Mutations in a designed minibinder against fish lysozyme g

The target is lysozyme g from teleost fish, a goose-type lysozyme that cleaves the peptidoglycan of bacterial cell walls. The binder is a helical miniprotein of 65 residues. All structures and effects on binding described here come from computational prediction, not from laboratory experiments.

Target sequence: MSRYKSKIFNVGQKCGIDPALIAAIISRESRAGNVLHDGWGDWNPHRNAYNAWGLMQVDVNPSGGGHTAEGAWDSEVHLCQATGILVGFIGRIRNKFPGWSGEQHLKGGIAAYNMGDGNVHSYSKVDENTTGRDYSNDVVARAQWYKNNGFGS

Starting binder sequence: QFEDYLEETKALFYSATKVFKAKGMTKAAAKAQEIYNSLDSMSEDVIYDYAKNQPDYVKKLAKLD

Predicted complex (target, then binder):
């Protein structure tokens, strides 16, 4: 993760997202790039193609997120695109649940990053439709670890 | 490269401890914490195996509850 620290901090400042949270998503999505195949992940045998690009696994599946991958898999451009998608989901969760707190909007946005805002139905069951049924809990816990281990300033 | 795998394995078991506690899975949480506390003393081969097989290890811990 340390090799990406400058890029992560720049993107965090630009997007208004805690750098520790960006690091946590990179950790959950690609193990800091360690599980990627030439920048690609999430192989789909039905499409004979990978569904996701880069450190933060931007979804390029036409039947899913449908994004066009921007920048190299480990670039600041890629991190900007992915973090912008997260910011977008936080905003969509805020609109869907205006009575939730800012922290609840953030956690709902994290869950929506994994499975889309259409799959977020309540705060008490925010992760019920996420991969492993633990995505936002796992990412928040990883963010706490990174905050105390190099991403705290 | 080893330091990167060690760092990611620390993040994994730190998170697993917190997630299991939140689910009331006390035995799994205790084992995840034990592994987390021991990572700096483990061999490179053990760390490499954890990093490459993370979902399988988390599933095994969950079965303790």
């Amino acid at each position: 993760m340390s090799r990406y620290k400058s890029k992560i901090f720049n993107v965090g400042q630009k997007c208004g997202i805690d750098p520790a949270l960006i690091a946590a998503i990179i950790s959950r999505e690609s193990r800091a790039g360690n599980v990627l195949h030439d920048g690609w992940g999430d192989w789909n045998p039905h499409r004979n193609a990978y569904n996701a690009w880069g450190l933060m696994q931007v979804d390029v599946n036409p039947s899913g997120g449908g994004h066009t991958a921007e920048g190299a898999w480990d670039s600041e451009v890629h991190l900007c695109q992915a973090t912008g998608i997260l910011v977008g989901f936080i905003g969509r969760i805020r609109n869907k649940f205006p009575g939730w707190s800012g922290e609840q909007h953030l956690k709902g946005g994290i869950a929506a990053y994994n499975m889309g805002d259409g799959n977020v139905h309540s705060y008490s069951k925010v992760d019920e439709n996420t991969t492993g049924r633990d995505y936002s809990n796992d990412v928040v816990a990883r963010a706490q670890w990174y905050k105390n281990n190099g991403f705290g300033s | 490269q080893f330091e990167d795998y060690l760092e990611e394995t620390k993040a994994l078991f730190y998170s697993a401890t917190k997630v299991f506690k939140a689910k009331g899975m006390t035995k799994a949480a205790a084992k995840a914490q034990e592994i987390y506390n021991s990572l700096d003393s483990m061999s490179e081969d053990v760390i490499y195996d954890y990093a490459k097989n993370q979902p399988d290890y988390v599933k095994k811990l969950a079965k303790l509850d």

The site lies mainly along a target helix bearing Asn137, Asp138, Ala141, Arg142, Gln144, Trp145 and Tyr146, with Arg133 and Asp134 in the preceding loop. It also takes in Met1 and Arg3 at the N-terminus, the helical Ser27, and a loop containing Arg31, Ala32, Asn34 and Val35.

The starting binder lays its first helix across this surface. Near the beginning of that helix, Asp4 forms a salt bridge with target Arg3, Tyr5 rests on Asn34, and Glu7 and Glu8 make hydrogen bonds. Farther along, Lys10, Ala11 and Tyr14 gather around target Trp145, while Ser15, Lys18 and Val19 face the stretch from Asn137 to Ala141. From other helices, binder Tyr36 reaches Trp145 and binder Gln54 reaches Arg31. Each mutant is made from and compared with the working design, the best sequence up to that point, which is initially the starting binder.

The K10E mutant is about as likely to bind as the starting binder, by the model. Binder Lys10 lies against target Trp145, and glutamate does the same despite its opposite charge. Both side chains have a methylene stalk that can rest on an indole ring, which may be all this contact needs. Nearby, binder Glu7 loses its hydrogen bond to the backbone of target Met1 and its contact with Tyr146, at no apparent net cost. Lys10 is retained.

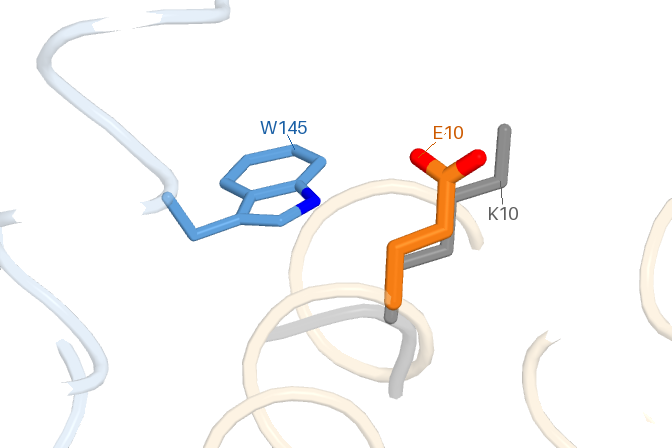
K10E beside target Trp145, with the old side chain in gray, the new one in orange and target residues in blue. The close-ups each come from a single predicted structure, whose polar contacts are dashed; a bond that most other predictions lack is treated as absent in the text.

With A11V, the binder is predicted to bind more tightly. Ala11, in the first helix, touches target Trp145 and Tyr146; valine keeps both and also reaches Arg142. Its additional methyl groups probably fill space between the aromatic rings and the aliphatic part of the arginine. Elsewhere, the backbone of binder Ala51 gains a hydrogen bond to target Arg31, and binder Glu7 slips off Tyr146. The A11V mutant becomes the working design.

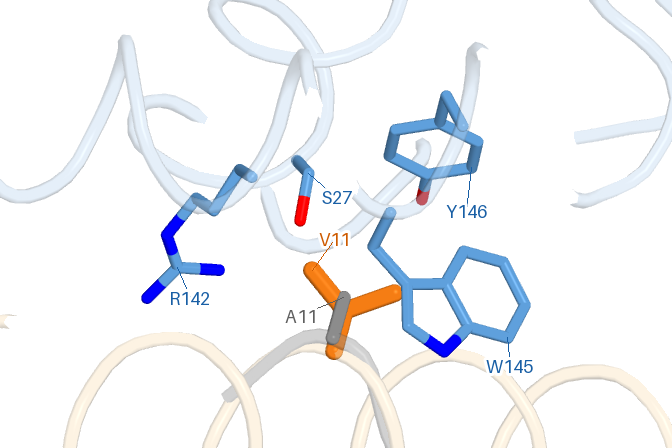
A11V among target Ser27, Arg142, Trp145 and Tyr146.

Y14F leaves predicted binding essentially unchanged. Binder Tyr14 sits against target Ala141 and Trp145, and phenylalanine preserves these contacts while also touching Gln144. The tyrosine hydroxyl has no hydrogen bond to the target to lose, so the ring appears to be the useful part of the residue. The working design keeps Tyr14.

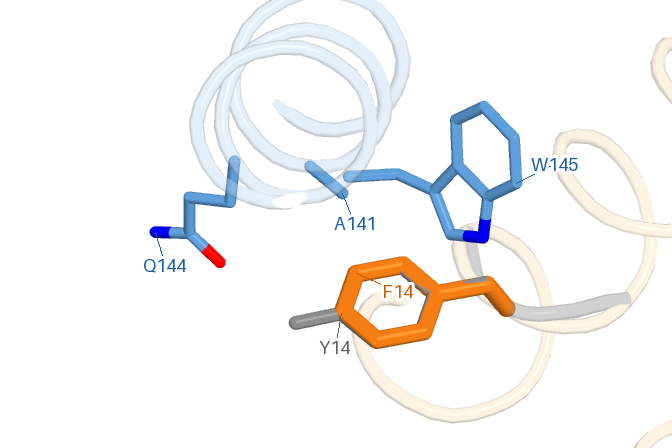
Y14F with target Ala141, Gln144 and Trp145.

The model also finds little difference for K18N. Binder Lys18, one helical turn beyond position 14, leans on target Ala141, whereas the shorter asparagine only grazes it. Giving up both the positive charge and most of this contact has no clear effect, which suggests that neither contributes much. The mutation is not adopted.

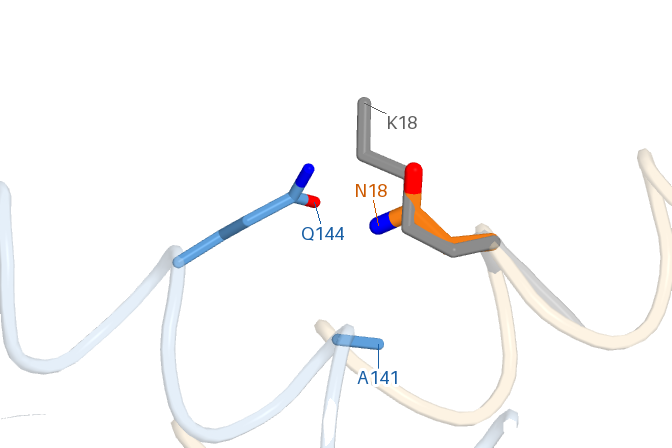
K18N near target Ala141 and Gln144.

K52M, in the third helix of the binder, makes binding neither more nor less likely by the model. Neither the lysine nor the uncharged methionine keeps a stable contact with the target in this comparison. The hydrogen bond between the backbone of neighboring Ala51 and target Arg31 disappears without an evident penalty. The working design stays as it is.

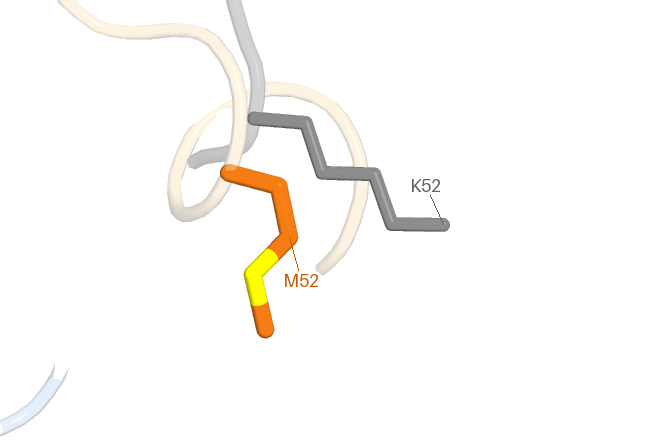
K52M, with no target residue near enough to be drawn.

The S15Y mutant is predicted to bind much more weakly. Binder Ser15 hydrogen-bonds to both the side chain and the backbone of target Asp138, an arrangement suited to a small hydroxyl group held close to its partner. Tyrosine gives this up, placing its ring against Asn137, Asp138 and Ala141 and bonding to Asp134 instead. Contacts also shift near the beginning of the helix: binder Tyr5 leaves target Asn34, Glu7 exchanges Met1 for Tyr146, and Glu8 loses its packing against Ser27. The likely explanation is that the bulky ring disturbs the seating of the whole helix. Ser15 stays.

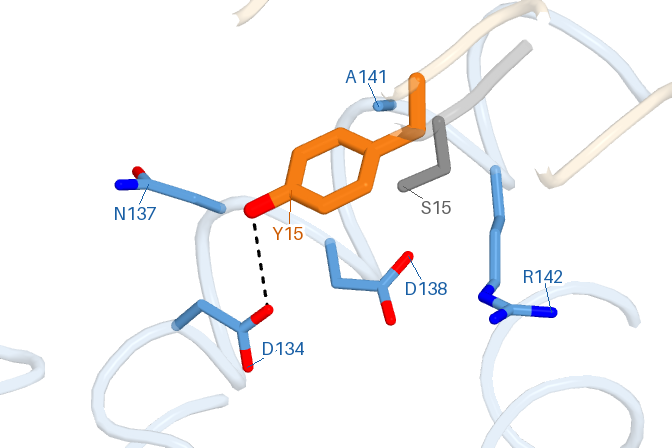
S15Y with target Asp134, Asn137, Asp138, Ala141 and Arg142.

A51K makes the binder far less likely to bind, by the model. Ala51, in the third helix, hydrogen-bonds through its backbone to target Arg31. Lysine has no lasting contact with the target, and binder Gln54 also stops packing against Arg31. The lost hydrogen bond is unlikely to be the whole explanation, since K52M removes it harmlessly. A long, positively charged side chain may be poorly tolerated near the arginine, although the contacts do not establish this. Ala51 is kept.

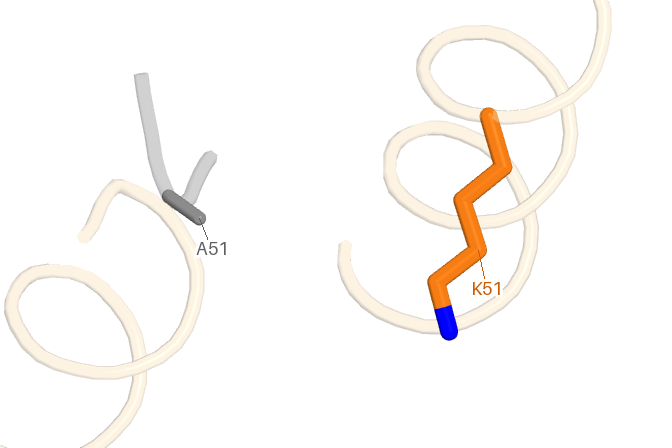
A51K, with the old binder laid onto the new pose and no target residue close enough to be drawn.

Predicted binding is weaker for E8I. Binder Glu8 hydrogen-bonds to target Ser27 and Tyr146 and fits against Ser27, Arg31 and Ala32, thereby linking separate parts of the site. Isoleucine cannot accept hydrogen bonds through its side chain and retains only the contact with Arg31. Binder Glu7 picks up a hydrogen bond to Tyr146 and new packing, but this evidently does not compensate. The hydroxyl groups in this part of the target seem to call for a polar partner, and Glu8 remains.

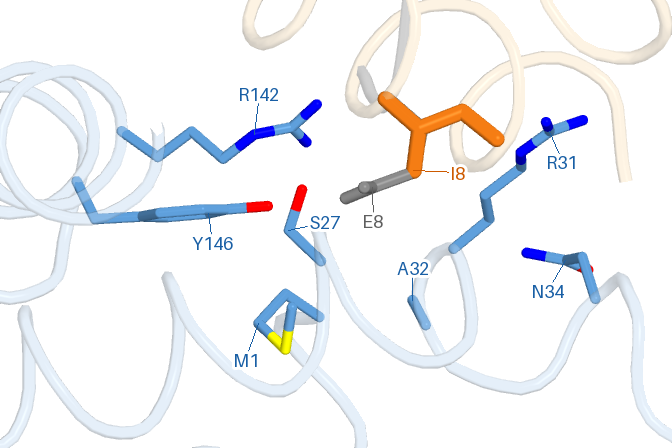
E8I with target Met1, Ser27, Arg31, Ala32, Asn34, Arg142 and Tyr146.

For K18M, predicted affinity is about level with that of the working design. Methionine is similar to lysine in reach and rests on target Ala141 just as lysine does. Taken with K18N, this suggests that binder position 18 is fairly indifferent to charge and gains little from a more hydrophobic side chain. Lys18 is left in place.

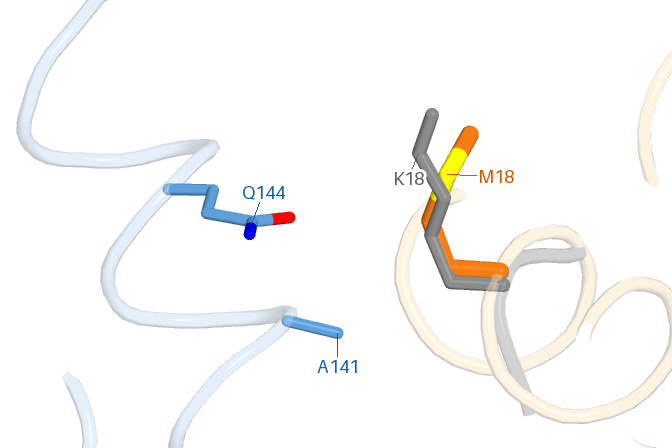
K18M near target Ala141 and Gln144.

Y14I is less likely to bind, by the model. Where binder Tyr14 spans target Ala141 and Trp145, isoleucine touches only Trp145, and a new hydrogen bond from binder Lys18 to target Gln144 does not make up the difference. Because phenylalanine is tolerated here, hydrophobicity alone appears insufficient: a broad, flat ring probably covers this surface better than a short, branched chain. The mutation is discarded.

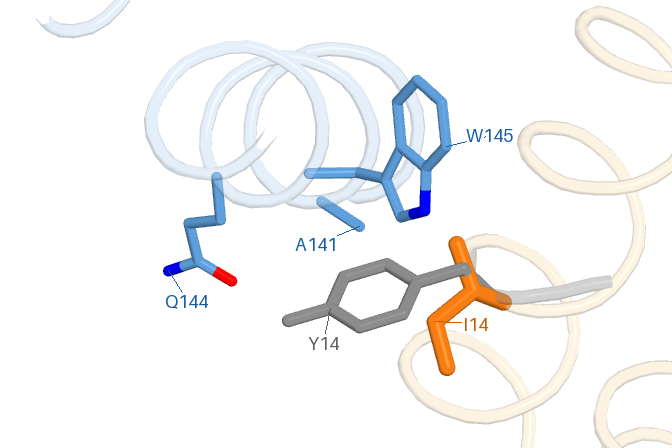
Y14I with target Ala141, Gln144 and Trp145.

A mutant combining Q1E, E8L and A51R is far less likely to bind, by the model. No reliable arrangement of the complex emerges, so the new residues cannot be assigned contacts. In the working design, Gln1 at the binder's tip only brushes target Arg3, Glu8 bonds to Ser27 and Tyr146, and the Ala51 backbone bonds to Arg31. Leucine at position 8 and arginine at position 51 resemble the unfavorable E8I and A51K mutations, making both plausible contributors, but their effects cannot be separated from each other or from Q1E. None is carried forward.

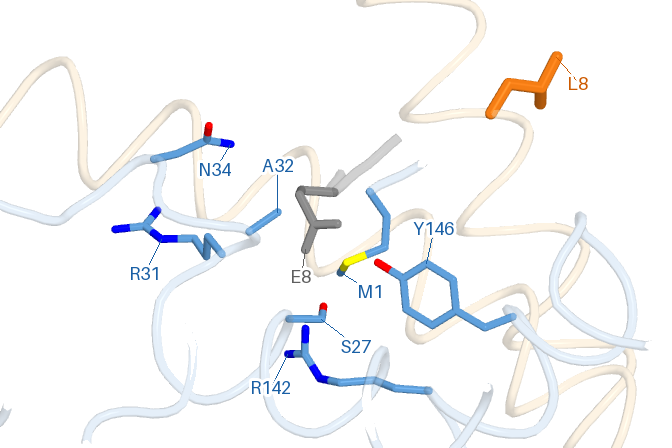
E8L, with the mutant laid onto the earlier design's pose, among target Met1, Ser27, Arg31, Ala32, Asn34, Arg142 and Tyr146.

Together, T9A, Y14F and K52M yield a binder that is predicted to bind more tightly. Position 9, in the first helix, has no persistent target contact as either threonine or alanine. Phe14 again adds target Gln144 to the contacts with Ala141 and Trp145. Met52 now settles against target Asn34 and Val35, which the lysine does not do, giving the third helix a foothold on that loop. Binder Lys18 also gains contact with Gln144 and binder Gln54 gains a hydrogen bond to Arg142, while the bond from Ala51 to Arg31 is lost.

Y14F and K52M are each neutral alone, and T9A is not tested separately, so the gain can be credited only to the combination. Alanine favors helix formation more than threonine does and might help the other residues into position, but that is conjecture. All three mutations enter the working design.

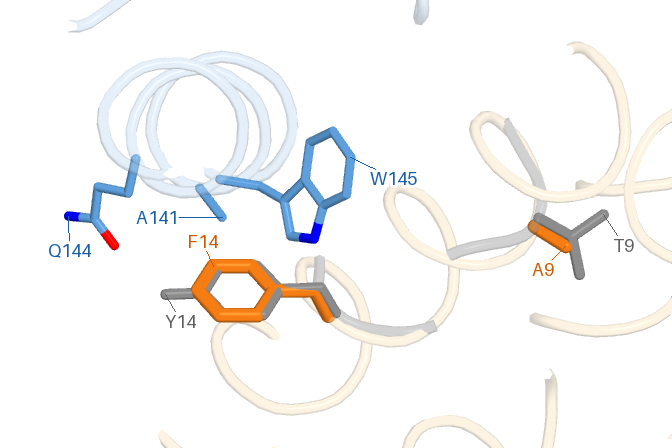
Y14F and T9A, shown with target Ala141, Gln144 and Trp145.

The combination of D4E, E8D and M52E greatly weakens predicted binding. The binder adopts a different pose, in which neither Glu4 nor Asp8 holds on to the target. Gone are the salt bridge from Asp4 to target Arg3 and the hydrogen bonds from Glu8 to Ser27 and Tyr146. Glu52, replacing the methionine that lay on Asn34 and Val35, ends up near the likewise negative target Asp134. The mutations at positions 4 and 8 conserve charge but alter length by a methylene group, which could be enough to misplace a carboxylate. Repulsion at position 52 may also contribute, and no single cause can be isolated. The working design is unchanged.

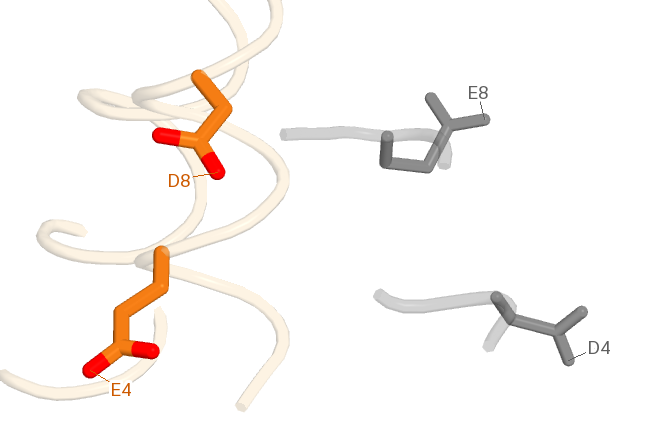
E8D and D4E, with the old binder laid onto the new pose and no target residue within drawing range.

F14R is predicted to bind much more weakly. Binder Phe14 covers target Ala141, Gln144 and Trp145, but arginine keeps only Trp145. Binder Lys18 also loses contact with Gln144, and Glu8 with Ala32. Although arginine can interact well with tryptophan, its flexible, charged side chain seems a poor substitute for a ring on this uncharged patch. As with isoleucine, weaker predicted binding accompanies the loss of contact with Ala141. Phe14 is retained.

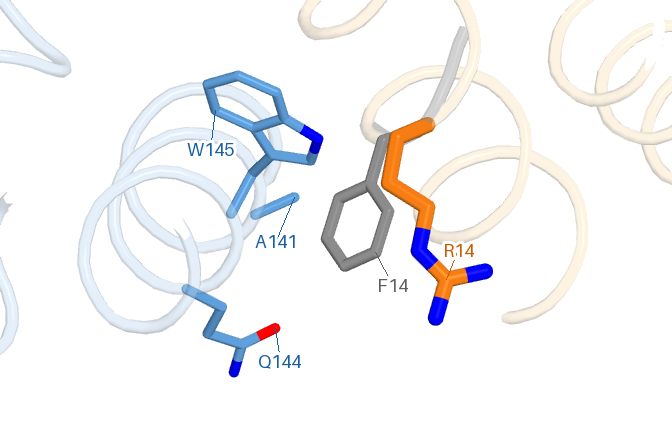
F14R with target Ala141, Gln144 and Trp145.

By the model, E7R makes binding far less likely. Binder Glu7 hydrogen-bonds to the backbone of target Met1 and lies against Trp145; with arginine, the complex has no dependable predicted arrangement from which to read contacts. The Met1 bond is lost without harm in K10E, so its removal is probably not a sufficient explanation. Placing a larger, positive side chain near the target's N-terminus and Arg3 may be the greater problem. Glu7 is kept.

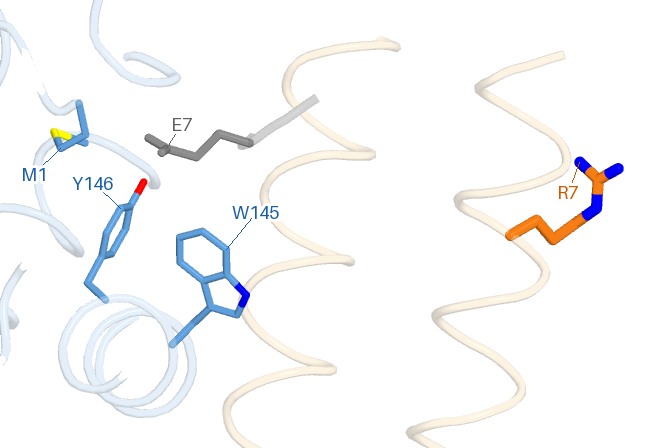
E7R, with the mutant laid onto the earlier design's pose, near target Met1, Trp145 and Tyr146.

The S15R mutant shows a large drop in predicted affinity. Arginine replaces the serine's hydrogen bonds to target Asp138 with salt bridges to Asp134 and Asp138, and it lies against Asp138 and Ala141, but it also approaches the positive target Arg28. Along the helix, binder Glu8 loses its hydrogen bond to Tyr146 and its packing against Ser27 and Ala32, while binder Glu3 and Asp4 find new hydrogen bonds at the target's N-terminus. Tyrosine and arginine differ chemically, yet both unsettle distant contacts from this position, which points to size as the shared difficulty. New salt bridges apparently cannot offset a poorly seated helix, and Ser15 remains.

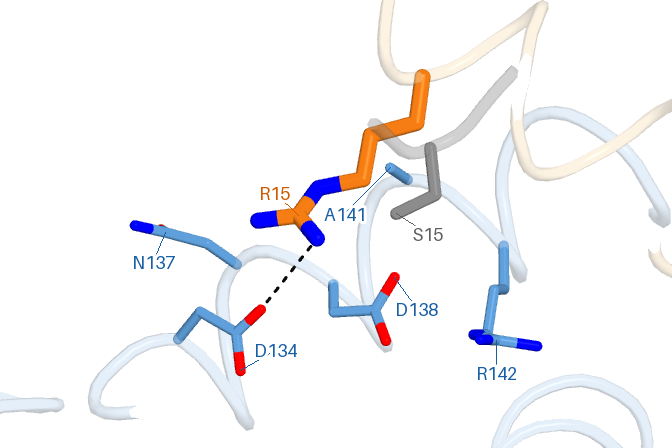
S15R with target Asp134, Asn137, Asp138, Ala141 and Arg142.

The best design overall carries T9A, A11V, Y14F and K52M. It is predicted to bind much more tightly than the starting binder, and its interface is modelled with confidence.

Final binder sequence: QFEDYLEEAKVLFFSATKVFKAKGMTKAAAKAQEIYNSLDSMSEDVIYDYAMNQPDYVKKLAKLD

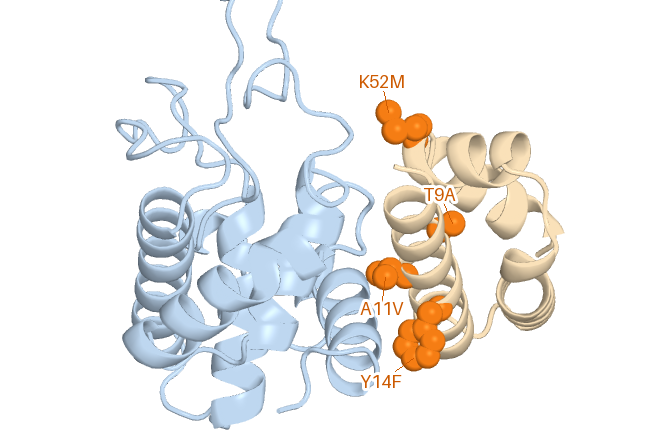
The whole final complex, with the target in pale blue, the binder in pale orange and the side chains that differ from the start as orange spheres.

For this target, the predictions favor a closely seated helix with a hydrophobic center and well-placed polar residues on either side. At the center, binder position 11 does better with valine than alanine against target Arg142, Trp145 and Tyr146, and position 14 favors an aromatic ring across Ala141 and Trp145. On one side, position 8 favors glutamate, which reaches Ser27 and Tyr146, and position 7 favors glutamate over arginine near the target's N-terminus. On the other, position 15 favors a small serine bonded to Asp138. Asp4 on target Arg3, Tyr5 on Asn34, Tyr36 on Trp145 and Gln54 on Arg31 and Arg142 complete the main contacts, though none is tested alone. Met52 against Asn34 and Val35 is favored in combination with Ala9 and Phe14, while positions 10 and 18 tolerate the substitutions tried.

The predictions argue against bulky residues at position 15, even ones offering new salt bridges, against aliphatic replacements for Glu8, and against exchanging the ring at position 14 for a branched or charged chain. They also disfavor long, positive side chains at positions 7 and 51, both of which lie near positive groups on the target.